The site on this bacterial Dabb family protein poses a problem of mixed chemistry. Its largely helical surface interleaves nonpolar side chains with glutamines and charged residues, so a nanobody must cover the greasy patches while satisfying the polar groups that it shields from water. All structures and binding effects described here are computed, and none of these nanobodies has been made or assayed.

Target sequence: MLSHIVLFWLKPELTETEVQAFREGLEALKTIPTTRGVYIGTPAPTAPRPVIDTSYSIGITVLFDSIADHDAYQVHPAHQGFLKRFGNCWSKVLIYDFM

Starting nanobody: QVQLQESGGGLVQAGGSLRLSCAASGYGFSEYNMAWYRQAPGKEREFVAAIARSGTAFYADSVKGRFTISRDNAKNTVYLQMNSLKPEDTAVYYCAAFINSERRYYMYWGQGTQVTVSS

Co-folded model of the target and the binder:
Amino acid sequence: MLSHIVLFWLKPELTETEVQAFREGLEALKTIPTTRGVYIGTPAPTAPRPVIDTSYSIGITVLFDSIADHDAYQVHPAHQGFLKRFGNCWSKVLIYDFM
Amino acid sequence: QVQLQESGGGLVQAGGSLRLSCAASGYGFSEYNMAWYRQAPGKEREFVAAIARSGTAFYADSVKGRFTISRDNAKNTVYLQMNSLKPEDTAVYYCAAFINSERRYYMYWGQGTQVTVSS
Repeated sequence: MLSHIVLFWLKPELTETEVQAFREGLEALKTIPTTRGVYIGTPAPTAPRPVIDTSYSIGITVLFDSIADHDAYQVHPAHQGFLKRFGNCWSKVLIYDFM
Repeated sequence: QVQLQESGGGLVQAGGSLRLSCAASGYGFSEYNMAWYRQAPGKEREFVAAIARSGTAFYADSVKGRFTISRDNAKNTVYLQMNSLKPEDTAVYYCAAFINSERRYYMYWGQGTQVTVSS
């Protein structure tokens, strides 16, 4: 099981409509058949601690059975379409891949 | 910047086969994911197949089992083997290269090669 974690810092000039479109774009990634699960959210309201980074705007967790399933997801046309439409929406992105 | 040139297109009868090649020149071919797209007259460009840097492939449902994408990093070339061709496969076929960049998504395109499948 591969955990693919992506944290996005959205550009501050995005309107509420553009942020919602971005969120819906992430939801569309759930249609990619090579994933085991796709979970999308914003910083959770857990008790603040210095080790908790809440500075990102939105995050996505994608679970895969294998690295091959991850690689297929990365080249899937829905993923390409997401990057084409929304790839200019963030100022920063961090990715954590672990298994 | 990568530059892409397709070849191997032509006229073929239904049920026949063709092999398309896409030669890449410029910098960093092994860093790119590669894809084939096609565009029939009066239609939007549509996805055919992609191959990751790792060699993992993904196919559109309409071509699964008939088309095979492959790559040869030593020759800076991506291939599309097309078997059991149908008249519906008639289109201009485009090679594409892309990297998932933190700064910007970009797709580089070839000029296309015509595939015509006669009935």

Residues are numbered sequentially along each chain, not by an antibody scheme. Each design is made from and compared with the parent, the best design up to that point.

## Design 1: S54T and T56R

Together, S54T and T56R are predicted to diminish binding sharply. In the parent's CDR2 loop, Ser54 hydrogen-bonds to target Asp71, and Thr56 rests against target Ala68, Asp71 and Ala72. The variant has no reliable pose. Added bulk may crowd this helix, although neither change can be singled out.

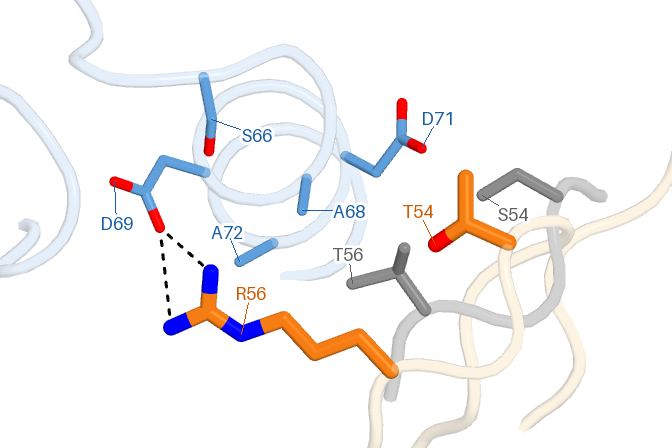
S54T and T56R, with old side chains in gray, new ones in orange and target residues, including Ala68, Asp71 and Ala72, in blue. In every panel, a dashed line is a polar contact in that particular model; the text follows the consensus of the predictions, so the two can differ.

## Design 2: N100L and R103H

N100L with R103H leaves predicted binding essentially unchanged, and the parent stays. In CDR3, Leu100 gives up the asparagine's hydrogen bond to target Gln74 and its contact with Leu83. Binder Arg103 only grazes target Gly87, whereas His103 engages target Trp90, Lys92 and Val93. These gains may offset the losses, which extend to contacts made by binder Thr56, Glu102 and Tyr105.

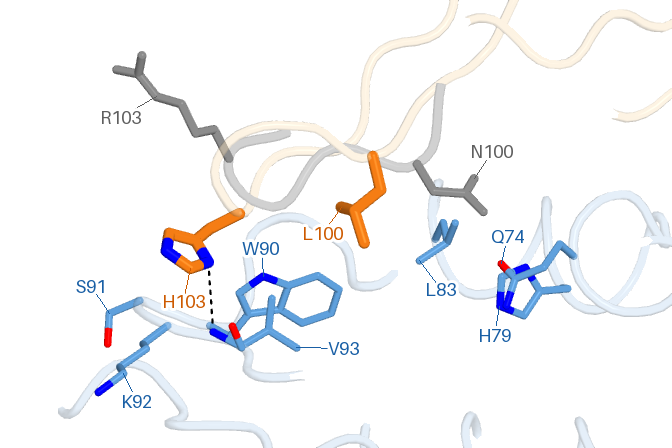
N100L and R103H beside target Gln74, Leu83, Trp90, Lys92 and Val93.

## Design 3: S54I

S54I alone is predicted to diminish binding greatly, and the complex cannot be modelled with confidence. Isoleucine lacks the hydroxyl that binder Ser54 offers target Asp71, and a branched hydrocarbon is probably a poor neighbor for that carboxylate.

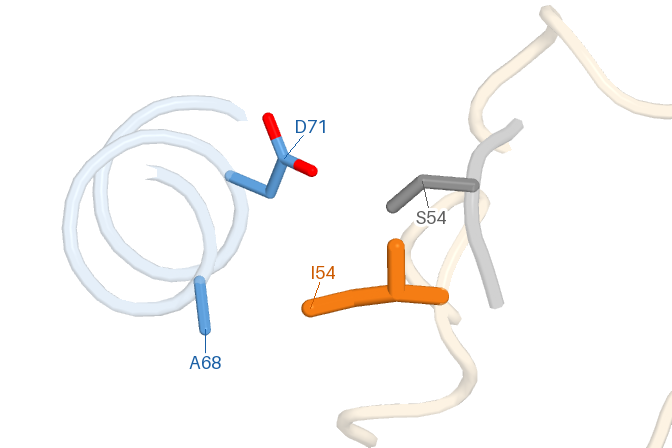
S54I beside target Ala68 and Asp71.

## Design 4: F98S

Predicted binding diminishes steeply with F98S. The parent's Phe98, in CDR3, lies against target Val75 and Gln80. No dependable pose emerges with serine, which is likely too small and polar to cover the same surface.

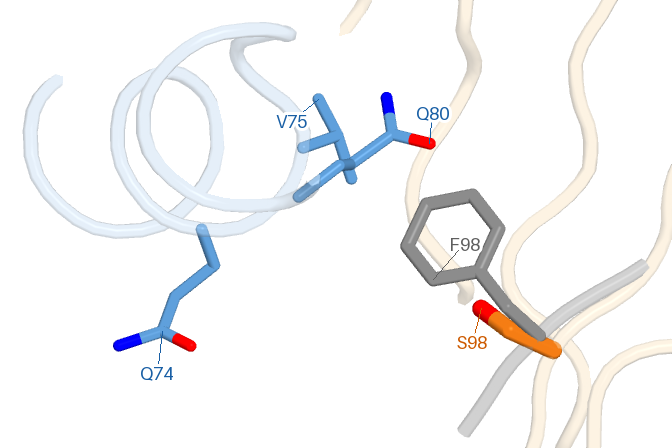
F98S overlaid on the parent's pose, near target Val75 and Gln80.

## Design 5: N100S and Y105R

Combining N100S and Y105R is predicted to diminish binding severely, leaving the pose uncertain. Binder Asn100 hydrogen-bonds to target Gln74, while binder Tyr105 spans target Gln80, Leu83 and Lys84. Serine may fall short of the glutamine, or arginine may be repelled by the lysine.

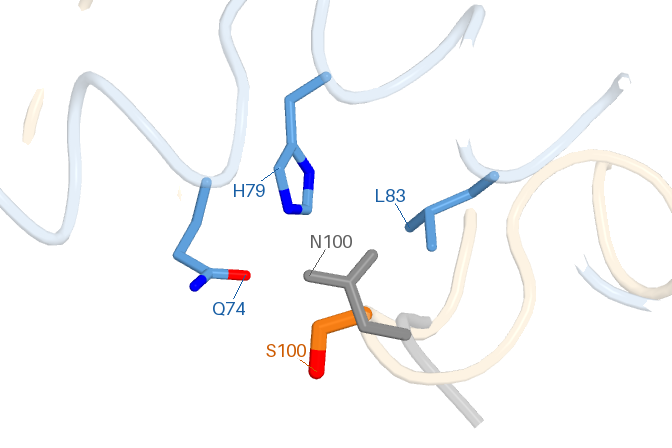
N100S overlaid on the parent's pose, near target Gln74, His79 and Leu83.

## Design 6: S54G and Y105Q

S54G and Y105Q are predicted to diminish binding by a wide margin. Glycine removes the binder hydroxyl that meets target Asp71, and glutamine replaces the ring over target Leu83 with a flexible amide. Without a trustworthy pose, the cost cannot be traced to either.

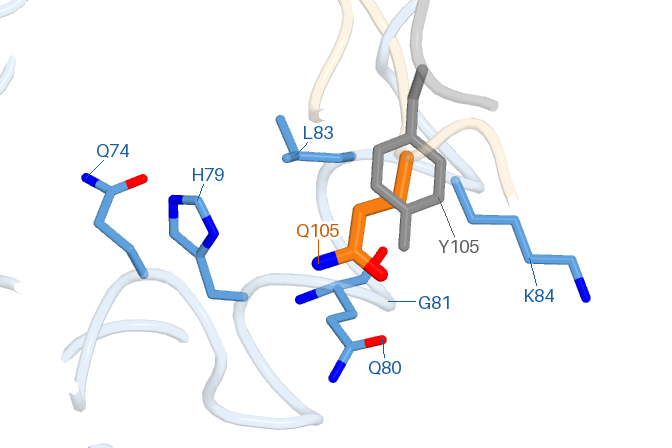
Y105Q placed on the parent's pose, near target Gln80, Leu83 and Lys84.

## Design 7: E102A and Y105E

With E102A and Y105E, predicted binding is much diminished and the pose is unresolved. Binder Glu102 touches target Val93 and forms a backbone hydrogen bond to Trp90, which alanine could in principle keep. Glutamate at binder position 105 might pair with target Lys84, but would also bring charge close to nonpolar Leu83.

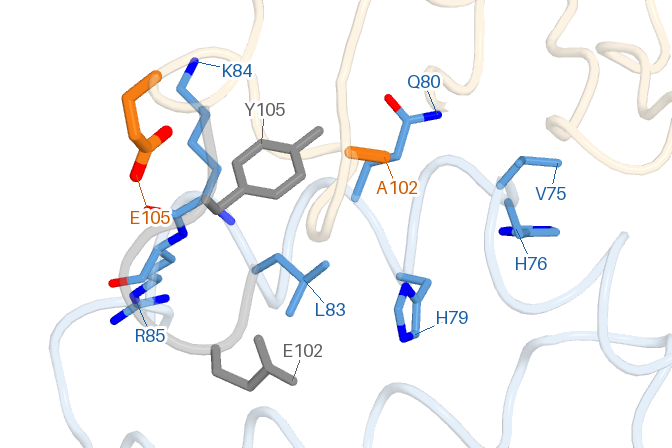
E102A and Y105E on the parent's pose, with target Gln80, Leu83 and Lys84.

## Design 8: T56R and E102L

The pair T56R and E102L is predicted to diminish binding heavily. No reliable model shows what becomes of the parent's contacts with target Ala68, Ala72 and Val93. Both designs carrying Arg56 fare poorly, suggesting that it fits badly despite the nearby target Asp71, though neither isolates it.

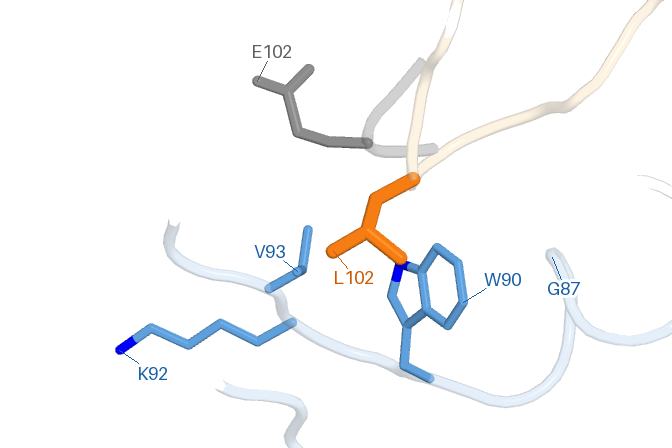
E102L overlaid on the parent's pose, near target Trp90 and Val93.

## Design 9: N100D and E102T

N100D plus E102T is predicted to diminish binding drastically, with no credible pose. Unlike binder Asn100, aspartate has no side-chain hydrogen-bond donor, which may matter beside target Gln74. Threonine also shortens the binder side chain that reaches target Val93, so the cause remains open.

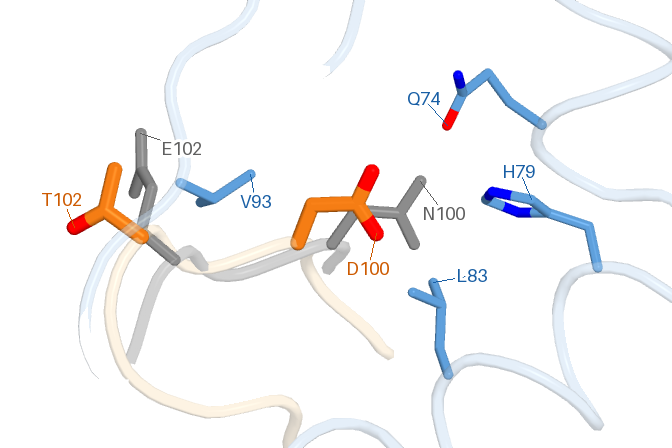
N100D and E102T with target Gln74, Leu83 and Val93.

## Design 10: F58M

F58M is predicted to boost binding and is carried forward. In CDR2, Phe58 contacts target His76 and Pro77, whereas Met58 keeps only His76. A flexible chain may settle here more easily than a rigid ring, but the contacts alone do not explain the gain.

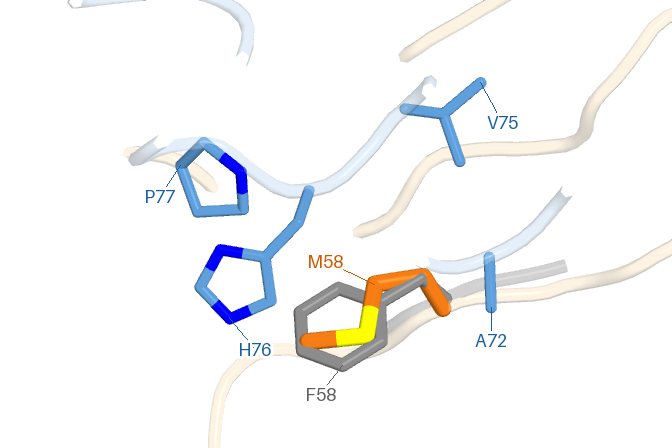
F58M beside target Ala72, Val75, His76 and Pro77.

## Design 11: A52R and F98S

On the new parent, A52R and F98S are predicted to diminish binding strongly, and no pose is well supported. Binder Ala52 just brushes target Asp71 and Val75, and arginine may not fit there. Removing the binder's Phe98 ring, already costly alone, could account for the result.

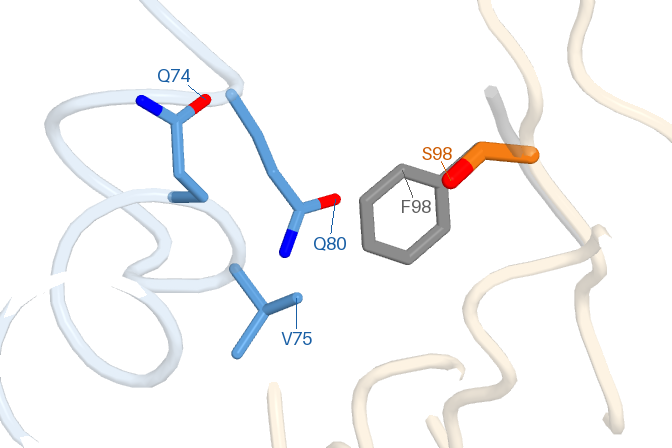
F98S placed on the parent's pose, near target Gln74, Val75 and Gln80.

## Design 12: R104G and M107D

A boost in binding is predicted for R104G with M107D, and both changes enter the parent. Binder Met107 only skims target Gln80, but Asp107 forms a salt bridge with target Lys84. Binder position 104 makes no lasting contact before or after, and Asn100 loses its hydrogen bonding to target Gln74. The charge pair is a plausible source of the gain, although glycine may also help by altering the loop.

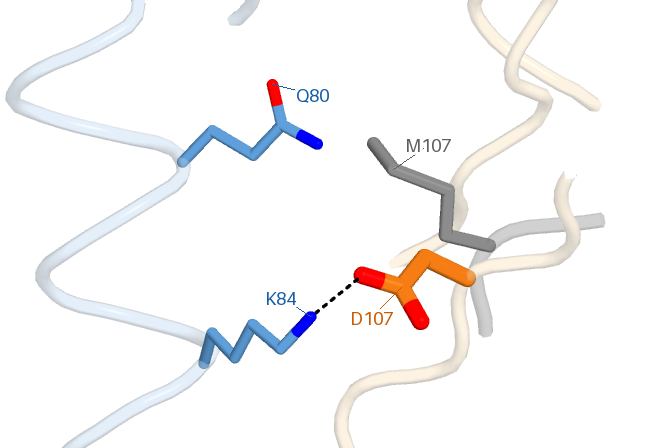
M107D beside target Gln80 and Lys84.

## Design 13: A52I and D107N

A52I and D107N are predicted to diminish binding sharply, and the variant cannot be placed reliably. Neutral Asn107 cannot keep the binder's salt bridge to target Lys84, while isoleucine adds bulk close to target Asp71 and Val75. Either could be responsible.

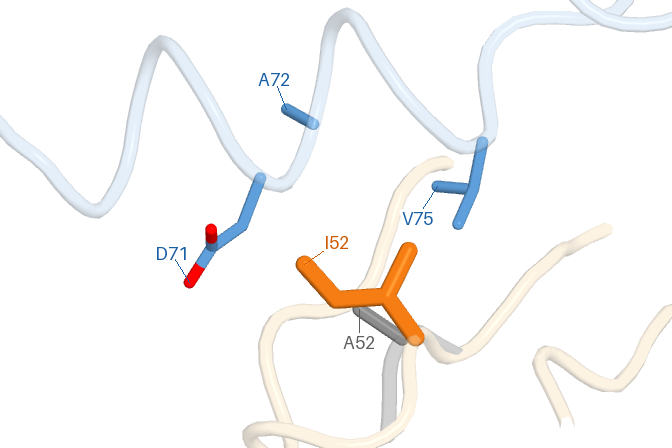
A52I overlaid on the parent's pose, near target Asp71, Ala72 and Val75.

## Design 14: I51K and T56F

Predicted binding diminishes greatly with I51K and T56F. Binder Lys51 loses the isoleucine's glancing contact with target Val75. Binder Phe56 keeps the threonine's contacts with target Asp71 and Ala72 and adds Ala68, while binder Met58 gains target Val75. These contacts do not explain the drop; lysine may disturb the packing that supports CDR2.

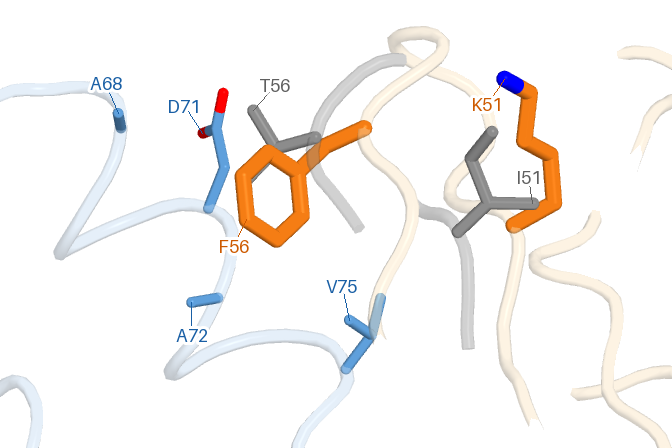
I51K and T56F with target Ala68, Asp71, Ala72 and Val75.

## Design 15: M58V and Y105T

M58V and Y105T are predicted to boost binding, and both are retained. Binder Val58 sits against target Ala72 and Val75 instead of His76. Binder Thr105 no longer packs against target Gln80, but keeps the tyrosine's hydrogen bond to it and the contacts with Leu83 and Lys84.

Nearby, binder Asn100 now hydrogen-bonds to target Gln80 and to both the side chain and backbone of Gln74, while binder Tyr37 loses its bond to Gln80. The smaller side chains may together let the loops seat more closely.

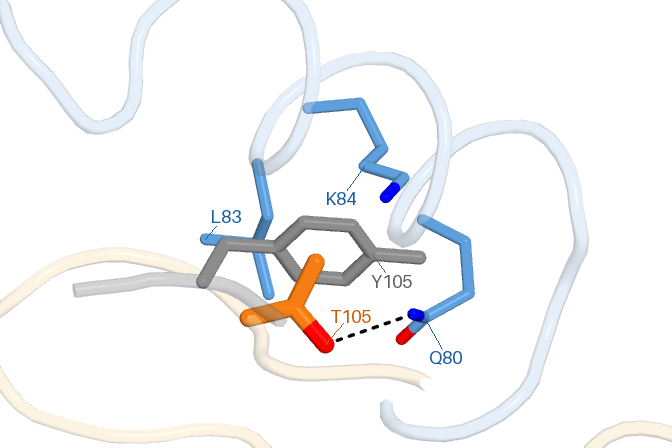
Y105T beside target Gln80, Leu83 and Lys84.

## Design 16: F98M and T105S

F98M with T105S is predicted to diminish binding. Binder Met98 keeps target Gln80 but loses Val75, and binder Ser105 keeps target Gln80 and Leu83 but loses Lys84. The bond from binder Asn100 to the target Gln74 backbone also disappears. Thinner packing, without the ring and the threonine methyl, is a likely cause.

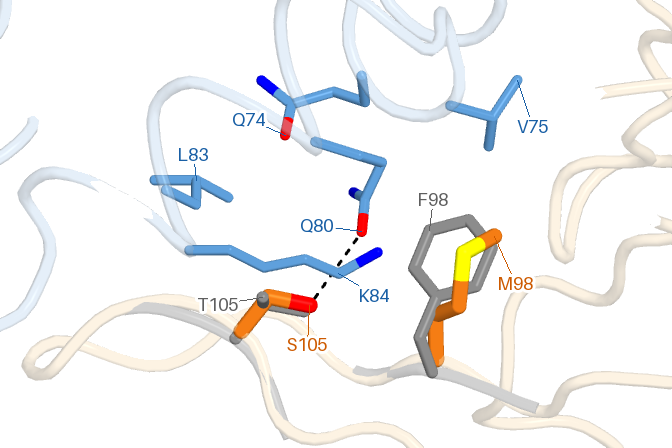
F98M and T105S with target Val75, Gln80, Leu83 and Lys84.

## Design 17: N100T and T105Y

Binding is predicted to diminish with N100T and T105Y. Binder Thr100 touches target Trp90 but forfeits the asparagine's hydrogen bonds to Gln74 and Gln80. Binder Tyr105 and Tyr37 both gain contact with target Gln80, apparently too little to compensate.

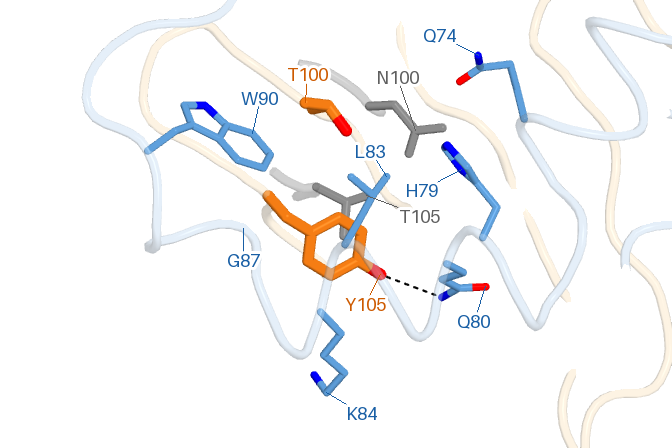
N100T and T105Y with target Gln74, Gln80, Leu83 and Trp90.

## Design 18: S54D and T105S

S54D and T105S are predicted to diminish binding severely, and no convincing pose results. Aspartate replaces the binder's hydrogen-bond donor to target Asp71 with a like charge, which probably repels it. Serine may add to the cost by reducing contact with target Lys84.

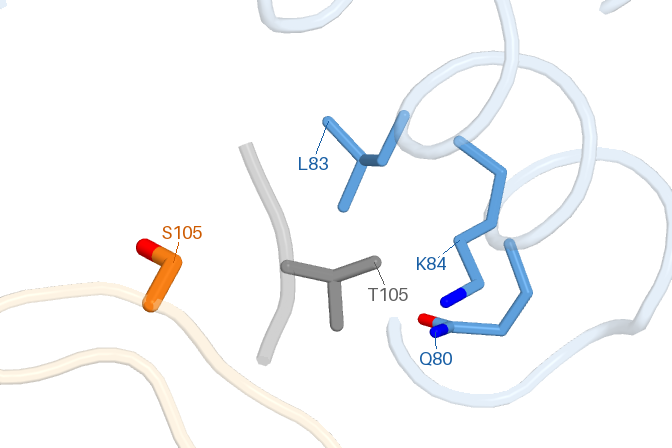
T105S overlaid on the parent's pose, near target Gln80, Leu83 and Lys84.

## Design 19: S54H and E102I

S54H together with E102I is predicted to diminish binding, so the parent stands. Binder His54 merely grazes target Asp71, losing the serine's hydrogen bond. Binder Ile102 preserves the backbone bond to target Trp90 and adds contact with Val93, making the histidine the likelier liability.

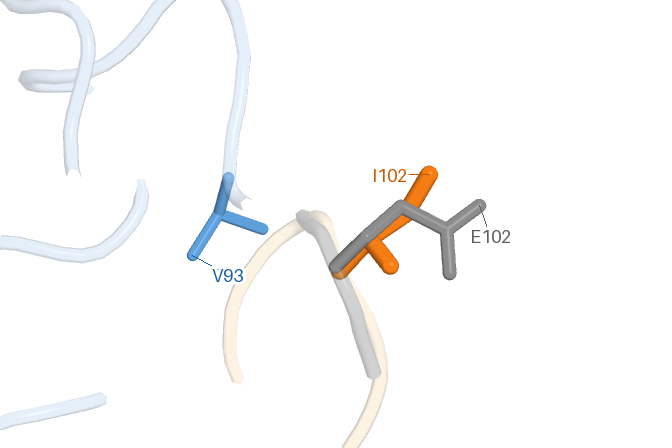
E102I beside target Val93.

## What the predictions favor

Design 15 is the best overall. It carries F58V, R104G, Y105T and M107D relative to the start, and is predicted to bind far better, with a confidently modelled interface.

Final nanobody: QVQLQESGGGLVQAGGSLRLSCAASGYGFSEYNMAWYRQAPGKEREFVAAIARSGTAVYADSVKGRFTISRDNAKNTVYLQMNSLKPEDTAVYYCAAFINSERGTYDYWGQGTQVTVSS

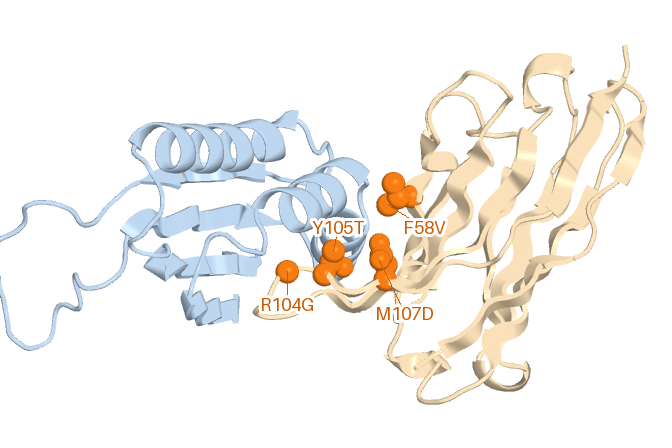
The final complex, with the target in pale blue, the binder in pale orange and side chains that differ from the start as orange spheres.

The predictions favor compact polar side chains matched to the target's polar groups. Binder Ser54 offers a hydroxyl to target Asp71, binder Asn100 links target Gln74 and Gln80 through its amide, and binder Asp107 pairs with target Lys84. Threonine at binder position 105 combines a hydrogen bond to target Gln80 with packing against Leu83 and Lys84. The preferences at binder positions 100, 105 and 107 rest on paired changes and are less certain, as is any role for Gly104.

Nonpolar contact centers on target Val75, which is best covered by an aromatic ring at binder position 98 and a modest aliphatic side chain at 58. Binder Asn33 and Ala50 also touch this valine, and binder Phe47 meets target Pro77, though none of these is varied. At the edge of the site, binder position 102 makes a backbone hydrogen bond to target Trp90 with either glutamate or isoleucine.

The predictions disfavor replacing binder Ser54 or removing the Phe98 ring. More tentatively, they argue against bulky residues at binder positions 52 and 56, charge at 51, 100 or 105, and loss of the acid at 107.